# Substitutions in a nanobody designed against an acyl carrier protein

The target is an acyl carrier protein from Steroidobacteraceae.

Target sequence: MNTPTIEQQILNAFLQVAPDVDPAKLKPEIPFRDQFDFDSMDTLNFAIGLHQQFGIDVPETQYRELASLAKTAAFVRSALQQDGKRSTGPAAT

Starting nanobody, numbered sequentially rather than by an antibody scheme: QVQLQESGGGLVQAGGSLRLSCAASGSIDDIDSLTWYRQAPGKQREWVATMHELWGRLYASSVEGRFTLSRDNAKNTVYLQMNSLKPEDTAVYYCNLEYKGTNYWGQGTQVTVSS

Here is the predicted structure of the unmutated complex.
Amino acid sequence: MNTPTIEQQILNAFLQVAPDVDPAKLKPEIPFRDQFDFDSMDTLNFAIGLHQQFGIDVPETQYRELASLAKTAAFVRSALQQDGKRSTGPAAT
Amino acid sequence: QVQLQESGGGLVQAGGSLRLSCAASGSIDDIDSLTWYRQAPGKQREWVATMHELWGRLYASSVEGRFTLSRDNAKNTVYLQMNSLKPEDTAVYYCNLEYKGTNYWGQGTQVTVSS
Repeated sequence: MNTPTIEQQILNAFLQVAPDVDPAKLKPEIPFRDQFDFDSMDTLNFAIGLHQQFGIDVPETQYRELASLAKTAAFVRSALQQDGKRSTGPAAT
Repeated sequence: QVQLQESGGGLVQAGGSLRLSCAASGSIDDIDSLTWYRQAPGKQREWVATMHELWGRLYASSVEGRFTLSRDNAKNTVYLQMNSLKPEDTAVYYCNLEYKGTNYWGQGTQVTVSS
């Protein structure tokens, strides 16, 4: 059984929220809302998907860290690196 | 100007393997992405897999675990290794190269998987 990369897992979680998006056209560095109609409910559902996928908590104060694929990957990596310690808000960066 | 040539398609029995190639006329070291799409008769084009410069190798859920992207920079070629093929993988497979904001397309290669 092969474990998908963090990037693949994030993409899978994103596509559950936005299934009509062509992944080849996603620009990882560009905010989702600048590429698609991606609202606050989509962000909430995406955060829930990341929790299910990675076991991490994403408090509402950190939703801006999920604004793009690239930011989400950085956030997830940081959160997994800190697993076994507390999750903290943006001020702890 | 970049030109792309797909190859490696053919007829294979279910459960078999094929390796598709997308050969570029120039260097692929500095590309934005190379993407495989497929289109079965009467269906819309479907995303299969993408090699992003920044995001790495990404796969559609329908092929994840069965298909693998790789590259050979010396040959300016990206490969799609297709294992555990199913009849529903039957399609014309196209590669698309995005380089400096411009998209280049190959002509397609037919893959047919018999049951």

All structures and binding outcomes described here come from a structure prediction model, not from measurement.

## H52Y, L54D and E98D

What happens when the starting nanobody takes H52Y and L54D in CDR2, together with E98D in CDR3?

Prediction: The design outperforms the start in silico and becomes the template, the best design so far, on which further substitutions are made. Binder H52 only grazes target P23, A24 and L26, whereas Y52 hydrogen-bonds to the backbone of P23 and L26 and rests against P28. D54 gives up the leucine's contact with target E29, and D98 keeps the salt bridge to target K27. Elsewhere, binder E64 loses its hydrogen bond to target N12. The tyrosine is a plausible source of the gain, but this design cannot separate the substitutions.

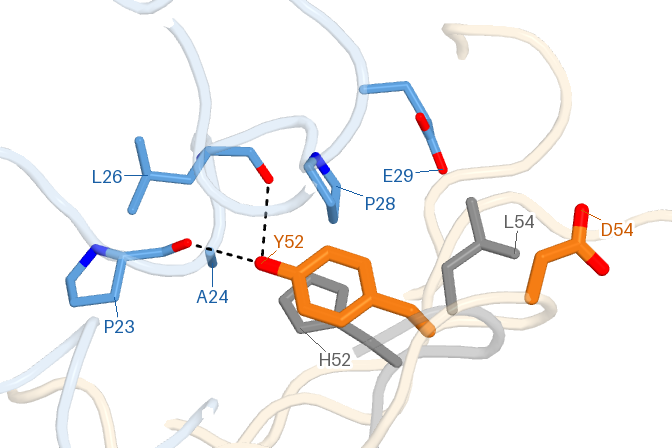
H52Y and L54D near target P23, A24, L26, P28 and E29, with old side chains in gray, new ones in orange and target residues in blue. Dashes in these pictures mark polar contacts in a single prediction; a bond that most other predictions lack is treated as absent in the text.

## Y52M

Can a flexible methionine stand in for the new CDR2 tyrosine?

Prediction: Y52M is expected to be a much weaker binder than the template. The model cannot place the nanobody reliably, so there are no new contacts to inspect. Methionine's side chain cannot donate hydrogen bonds to the backbone of target P23 and L26, which may explain the loss.

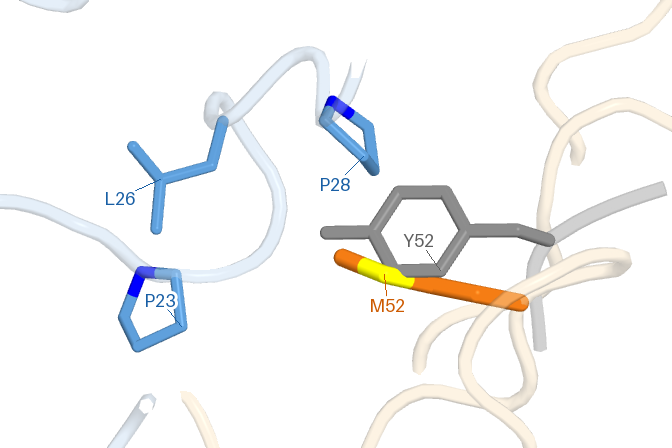
Y52M beside target P23, L26 and P28.

## Y52L

How does a branched, hydrophobic leucine fare at the same position?

Prediction: It underperforms in silico. L52 still lies against target P28, but the backbone hydrogen bonds disappear and the nanobody shifts. Binder W47 loses target L11, binder L58 loses target E7, and binder Y59 loses its backbone hydrogen bond to target Q8. Covering P28 alone seems insufficient to hold the pose.

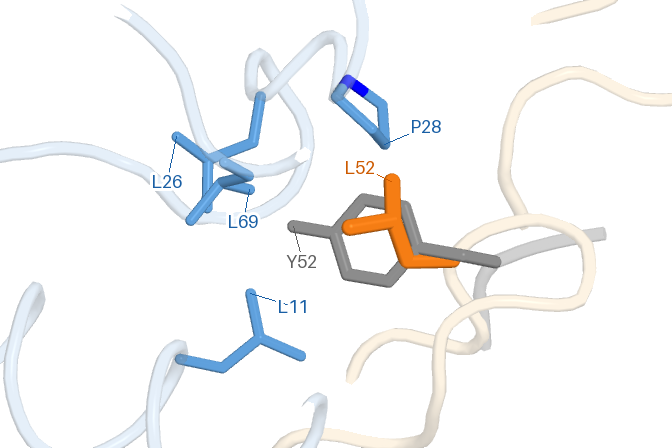
Y52L near target L11, L26, P28 and L69, with the old binder laid onto the new pose.

## Y59I

Further along CDR2, what follows from exchanging an aromatic ring for isoleucine?

Prediction: Y59I is predicted to impair binding. The hydrogen bond to target Q8 survives, since it comes from the binder's backbone, but framework Y37 no longer packs against target D22. The local contacts do not explain the decline; a β-branched side chain may support this stretch of the nanobody less well.

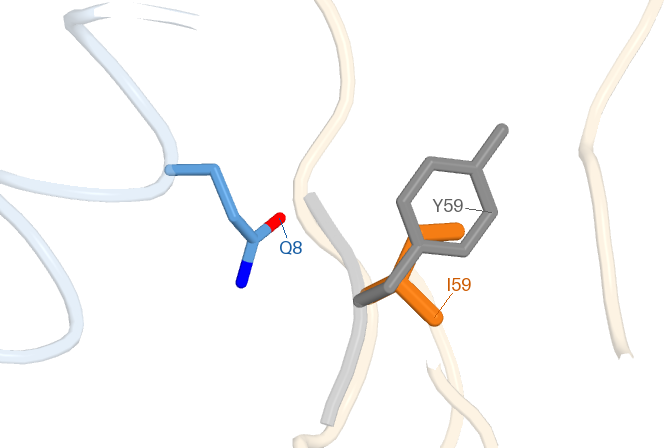
Y59I beside target Q8.

## W55V

What if the CDR2 tryptophan shrinks to valine?

Prediction: The design falls far below the template in silico. W55 spans target P28 in a loop and E7, L69 and A70 in helices, while with V55 no dependable complex emerges. Valine is hydrophobic too, but probably too small to bridge these surfaces.

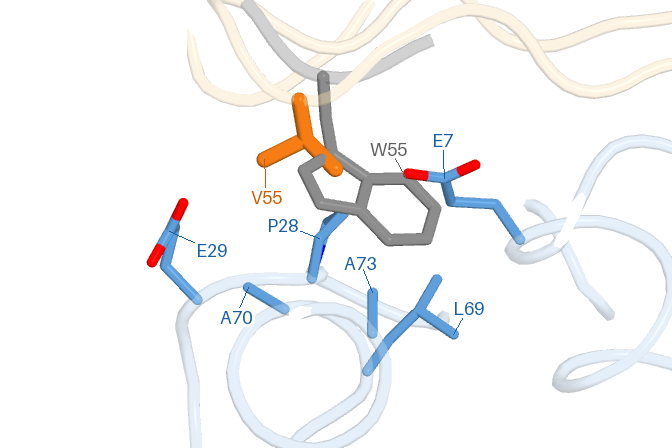
W55V among target E7, P28, E29, L69, A70 and A73.

## T35D, R57G and Y59G

How does the template respond to an aspartate in CDR1 combined with two glycines in CDR2?

Prediction: These substitutions are predicted to impair binding severely, and the pose becomes uncertain. In the template, T35 sits against target A24, R57 brushes target Q8, and the Y59 backbone bonds to Q8. A charge beside alanine could be costly, and glycines could loosen CDR2, but no single substitution can be blamed.

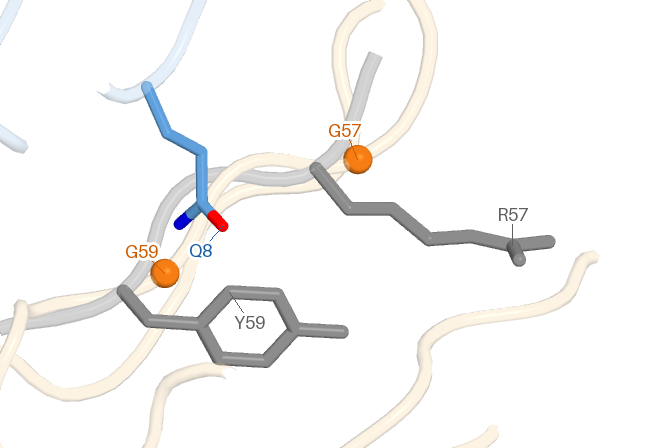
Y59G and R57G near target Q8.

## L58Y

Does CDR2 position 58 do better with tyrosine or leucine?

Prediction: The tyrosine design is expected to bind far more weakly. L58 nestles against E7 and L11 on a target helix, whereas Y58 yields no trustworthy arrangement. A longer, rigid ring with a polar tip may not fit the space that leucine fills.

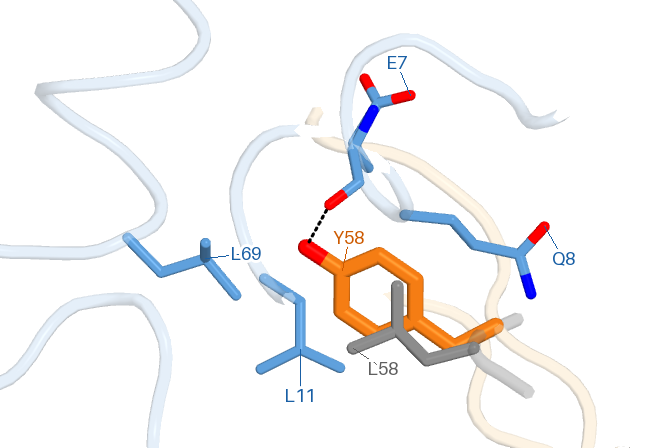
L58Y beside target E7, Q8, L11 and L69.

## T50I

What does replacing a small polar CDR2 residue with isoleucine do?

Prediction: T50I underperforms the template in silico. Threonine hardly reaches target A24, and isoleucine packs against it, so the contacts alone do not account for the result. An added hydrophobic contact does not guarantee a better design.

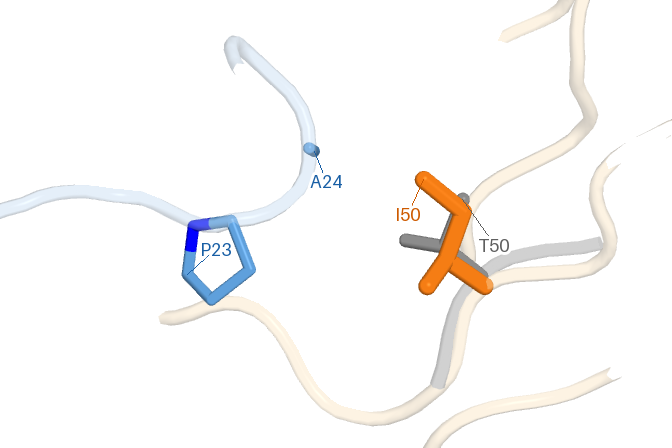
T50I near target P23 and A24.

## Y52G

What happens with no side chain at all at binder position 52?

Prediction: Y52G is expected to be a far weaker binder, with no well-defined pose. Glycine can reproduce neither the tyrosine's hydrogen bonds to target P23 and L26 nor its cover of P28. Together with methionine and leucine, this suggests that the side chain here helps anchor the nanobody.

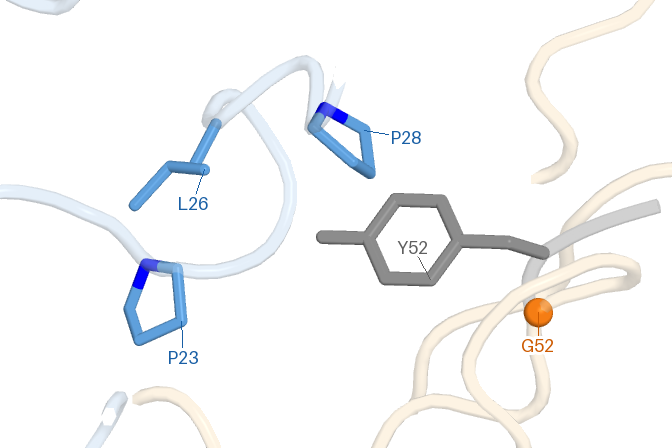
Y52G beside target P23, L26 and P28.

## D98P

How does proline fare in place of the CDR3 aspartate?

Prediction: D98P is predicted to impair binding heavily, and the model settles on no convincing complex. Proline cannot form the salt bridge that D98 makes with target K27. It also constrains the backbone and removes an amide hydrogen, so the cause could be lost charge, a distorted CDR3 or both.

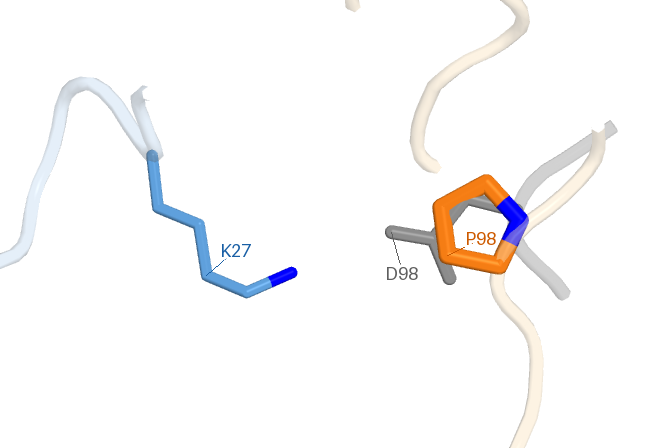
D98P beside target K27.

## Y52K

What about a long, positively charged lysine at binder position 52?

Prediction: Y52K is predicted to improve binding and becomes the template. Lysine keeps the hydrogen bonds to the backbone of target P23 and L26 and adds one to A24. Its flexible chain and charged tip probably suit this cluster of carbonyl oxygens.

Elsewhere, binder W55 trades target A70 for I10, and binder D54 comes close to the like-charged target E29. The salt bridge from binder D98 to target K27 also disappears, so it is apparently dispensable here.

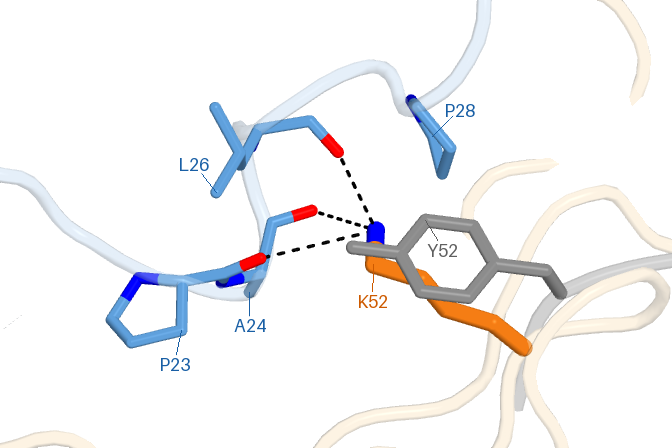
Y52K beside target P23, A24, L26 and P28.

## T50L

With K52 in place, how does leucine do at binder position 50?

Prediction: T50L performs about the same in silico, and the template stays. Leucine presses against target P23 and A24, and the pose moves. Framework W47 leaves target L11 for L15, D22 and a hydrogen bond to the V21 backbone, while binder K52 loses its bonds to target A24 and L26. The gains and losses may roughly cancel.

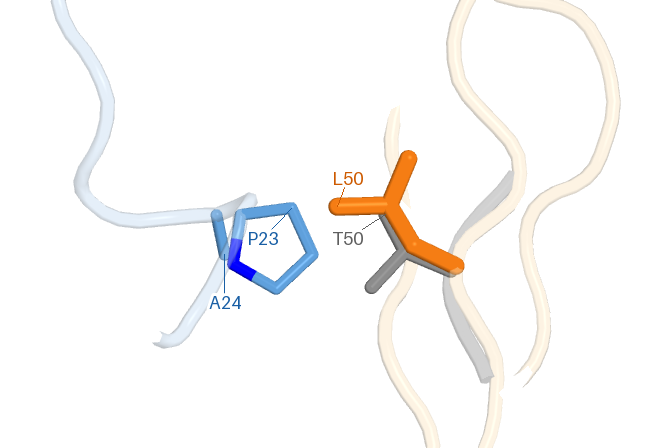
T50L near target P23 and A24, with the old binder laid onto the new pose.

## S33R, K52Q and Y59R

What results from arginines in CDR1 and CDR2, along with glutamine at position 52?

Prediction: The combination is expected to be a much weaker binder. Where S33 only skims target A24, R33 hydrogen-bonds to the backbone of A24 and L26. Q52 makes no lasting contact, and R59 keeps the backbone bond to target Q8. Arginine may be a poor replacement for the lysine's anchoring, although the individual effects remain unresolved.

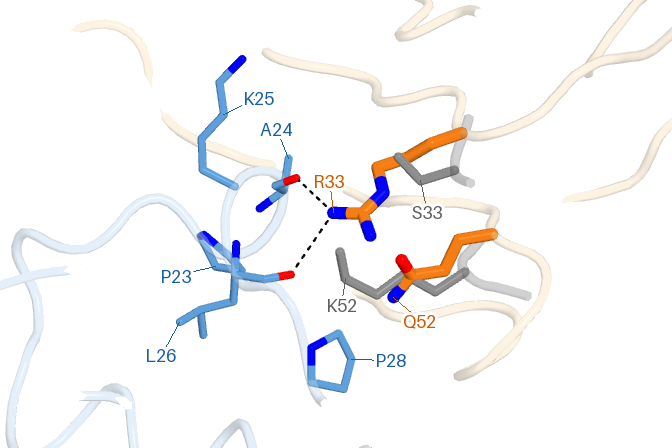
K52Q and S33R near target P23, A24, K25, L26 and P28.

## T50V

Valine has nearly the shape of threonine, so what does it do at binder position 50?

Prediction: T50V underperforms by a wide margin in silico. V50 meets target P23 and A24, and the nanobody repositions. Binder W47 exchanges target L11 for D22, binder L58 exchanges target E7 for P23, and binder W55 gains target A73. Binder D54 also moves away from target E29.

No hydrophobic replacement for T50 helps, hinting that its hydroxyl is useful, but the contacts do not show why valine fares so much worse than leucine.

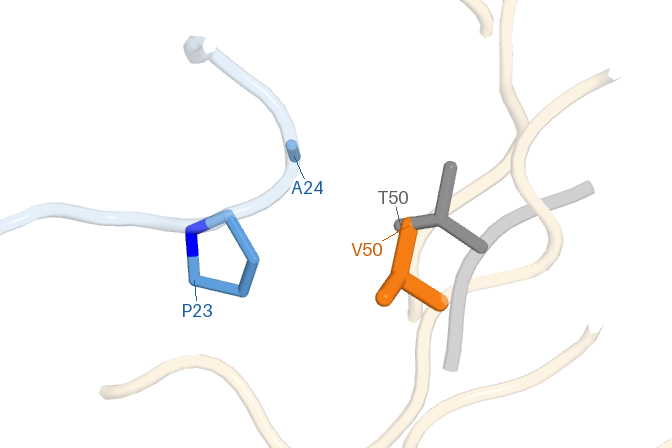
T50V near target P23 and A24.

## Y59F

What is the effect of removing the hydroxyl from binder Y59?

Prediction: Modelled binding is essentially unchanged, and the template keeps its tyrosine. F59 makes the same backbone hydrogen bond to target Q8. Given the earlier decline with isoleucine, the ring may matter more than the hydroxyl.

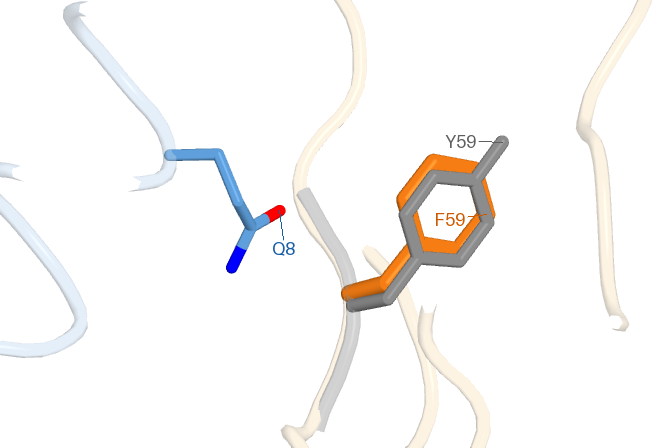
Y59F beside target Q8.

## D54Y

How does the design respond when the CDR2 aspartate becomes tyrosine?

Prediction: D54Y is predicted to impair binding. It removes the negative charge near target E29, but tyrosine finds no stable partner, and neighboring binder W55 loses target I10. Aspartate may help shape the CDR2 turn enough to outweigh the apparent repulsion.

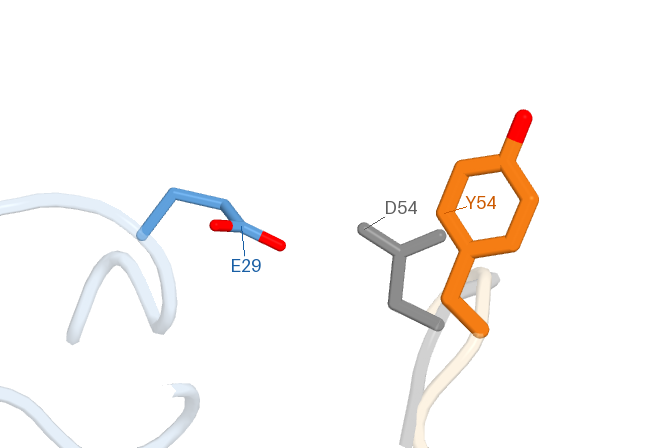
D54Y near target E29.

## W55F

What if binder W55 becomes the smaller aromatic phenylalanine?

Prediction: W55F outperforms the template in silico and takes its place. F55 retains the packing against target E7, P28 and L69 and gives up I10. The contacts show no obvious gain, but phenylalanine may sit more comfortably than tryptophan while still spanning a patch that valine probably cannot.

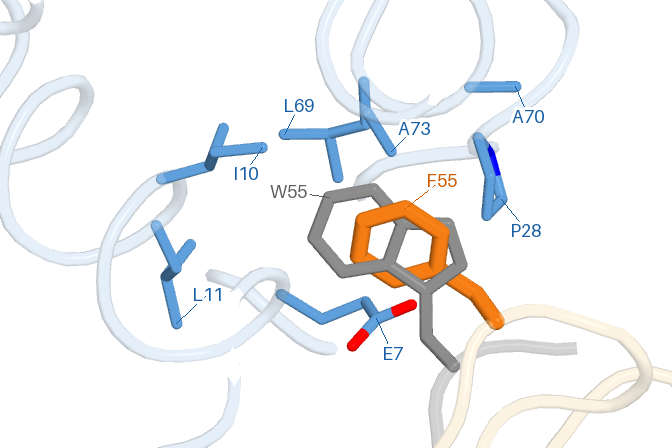
W55F among target E7, I10, L11, P28, L69, A70 and A73.

## R57P

What does a rigid proline do in place of the CDR2 arginine?

Prediction: R57P is expected to bind about as well as the template and is not carried forward. Both residues make only glancing contact with target Q8, which suggests that the arginine side chain contributes little.

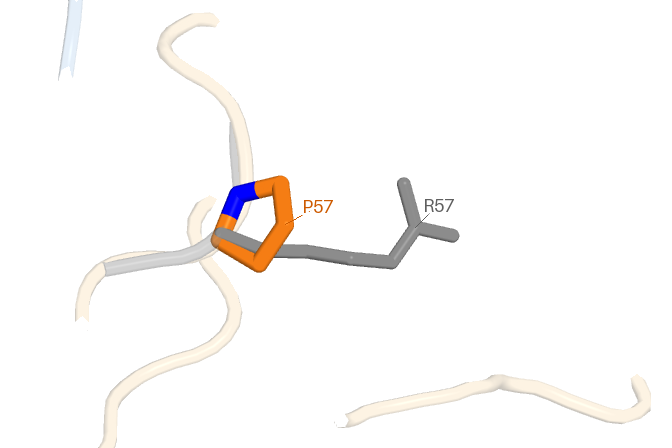
R57P, with no target residue close enough to be drawn.

## What the predictions favor against this target

The best design overall carries H52K, L54D, W55F and E98D relative to the start. It is predicted to be a much stronger binder, though its modelled interface is only moderately confident.

Final sequence: QVQLQESGGGLVQAGGSLRLSCAASGSIDDIDSLTWYRQAPGKQREWVATMKEDFGRLYASSVEGRFTLSRDNAKNTVYLQMNSLKPEDTAVYYCNLDYKGTNYWGQGTQVTVSS

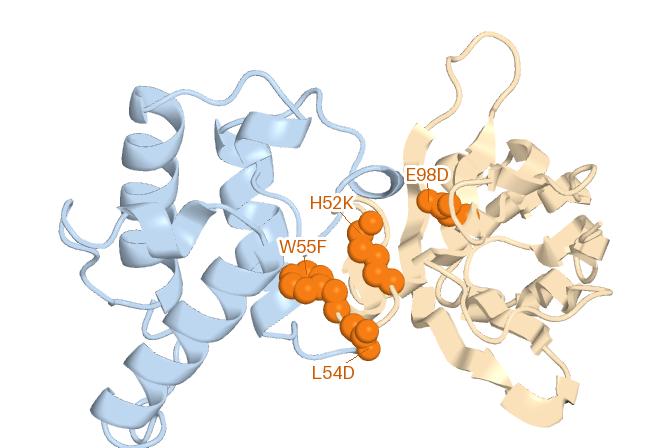
The whole final complex, with the target in pale blue, the binder in pale orange and side chains that differ from the start as orange spheres.

The predictions favor a long hydrogen-bond donor at binder position 52 that reaches the target backbone at P23, A24 and L26. Lysine does best, followed by tyrosine. At position 55 they favor an aromatic ring, preferably phenylalanine, against target E7, P28 and L69. At position 58, leucine suits target E7 and L11.

Around this core, binder W47 covers target L11 and P23, binder Y37 hydrogen-bonds to target D22, and binder T35 lies against target A24. Target Q8 meets binder E64 and the backbone of position 59, where tyrosine and phenylalanine serve about equally well.

On the binder, the predictions argue against nonpolar side chains or glycine at 52, valine at 55, tyrosine at 54 or 58, isoleucine at 59 and proline at 98. They also favor keeping T50, where added hydrophobic contact is at best neutral.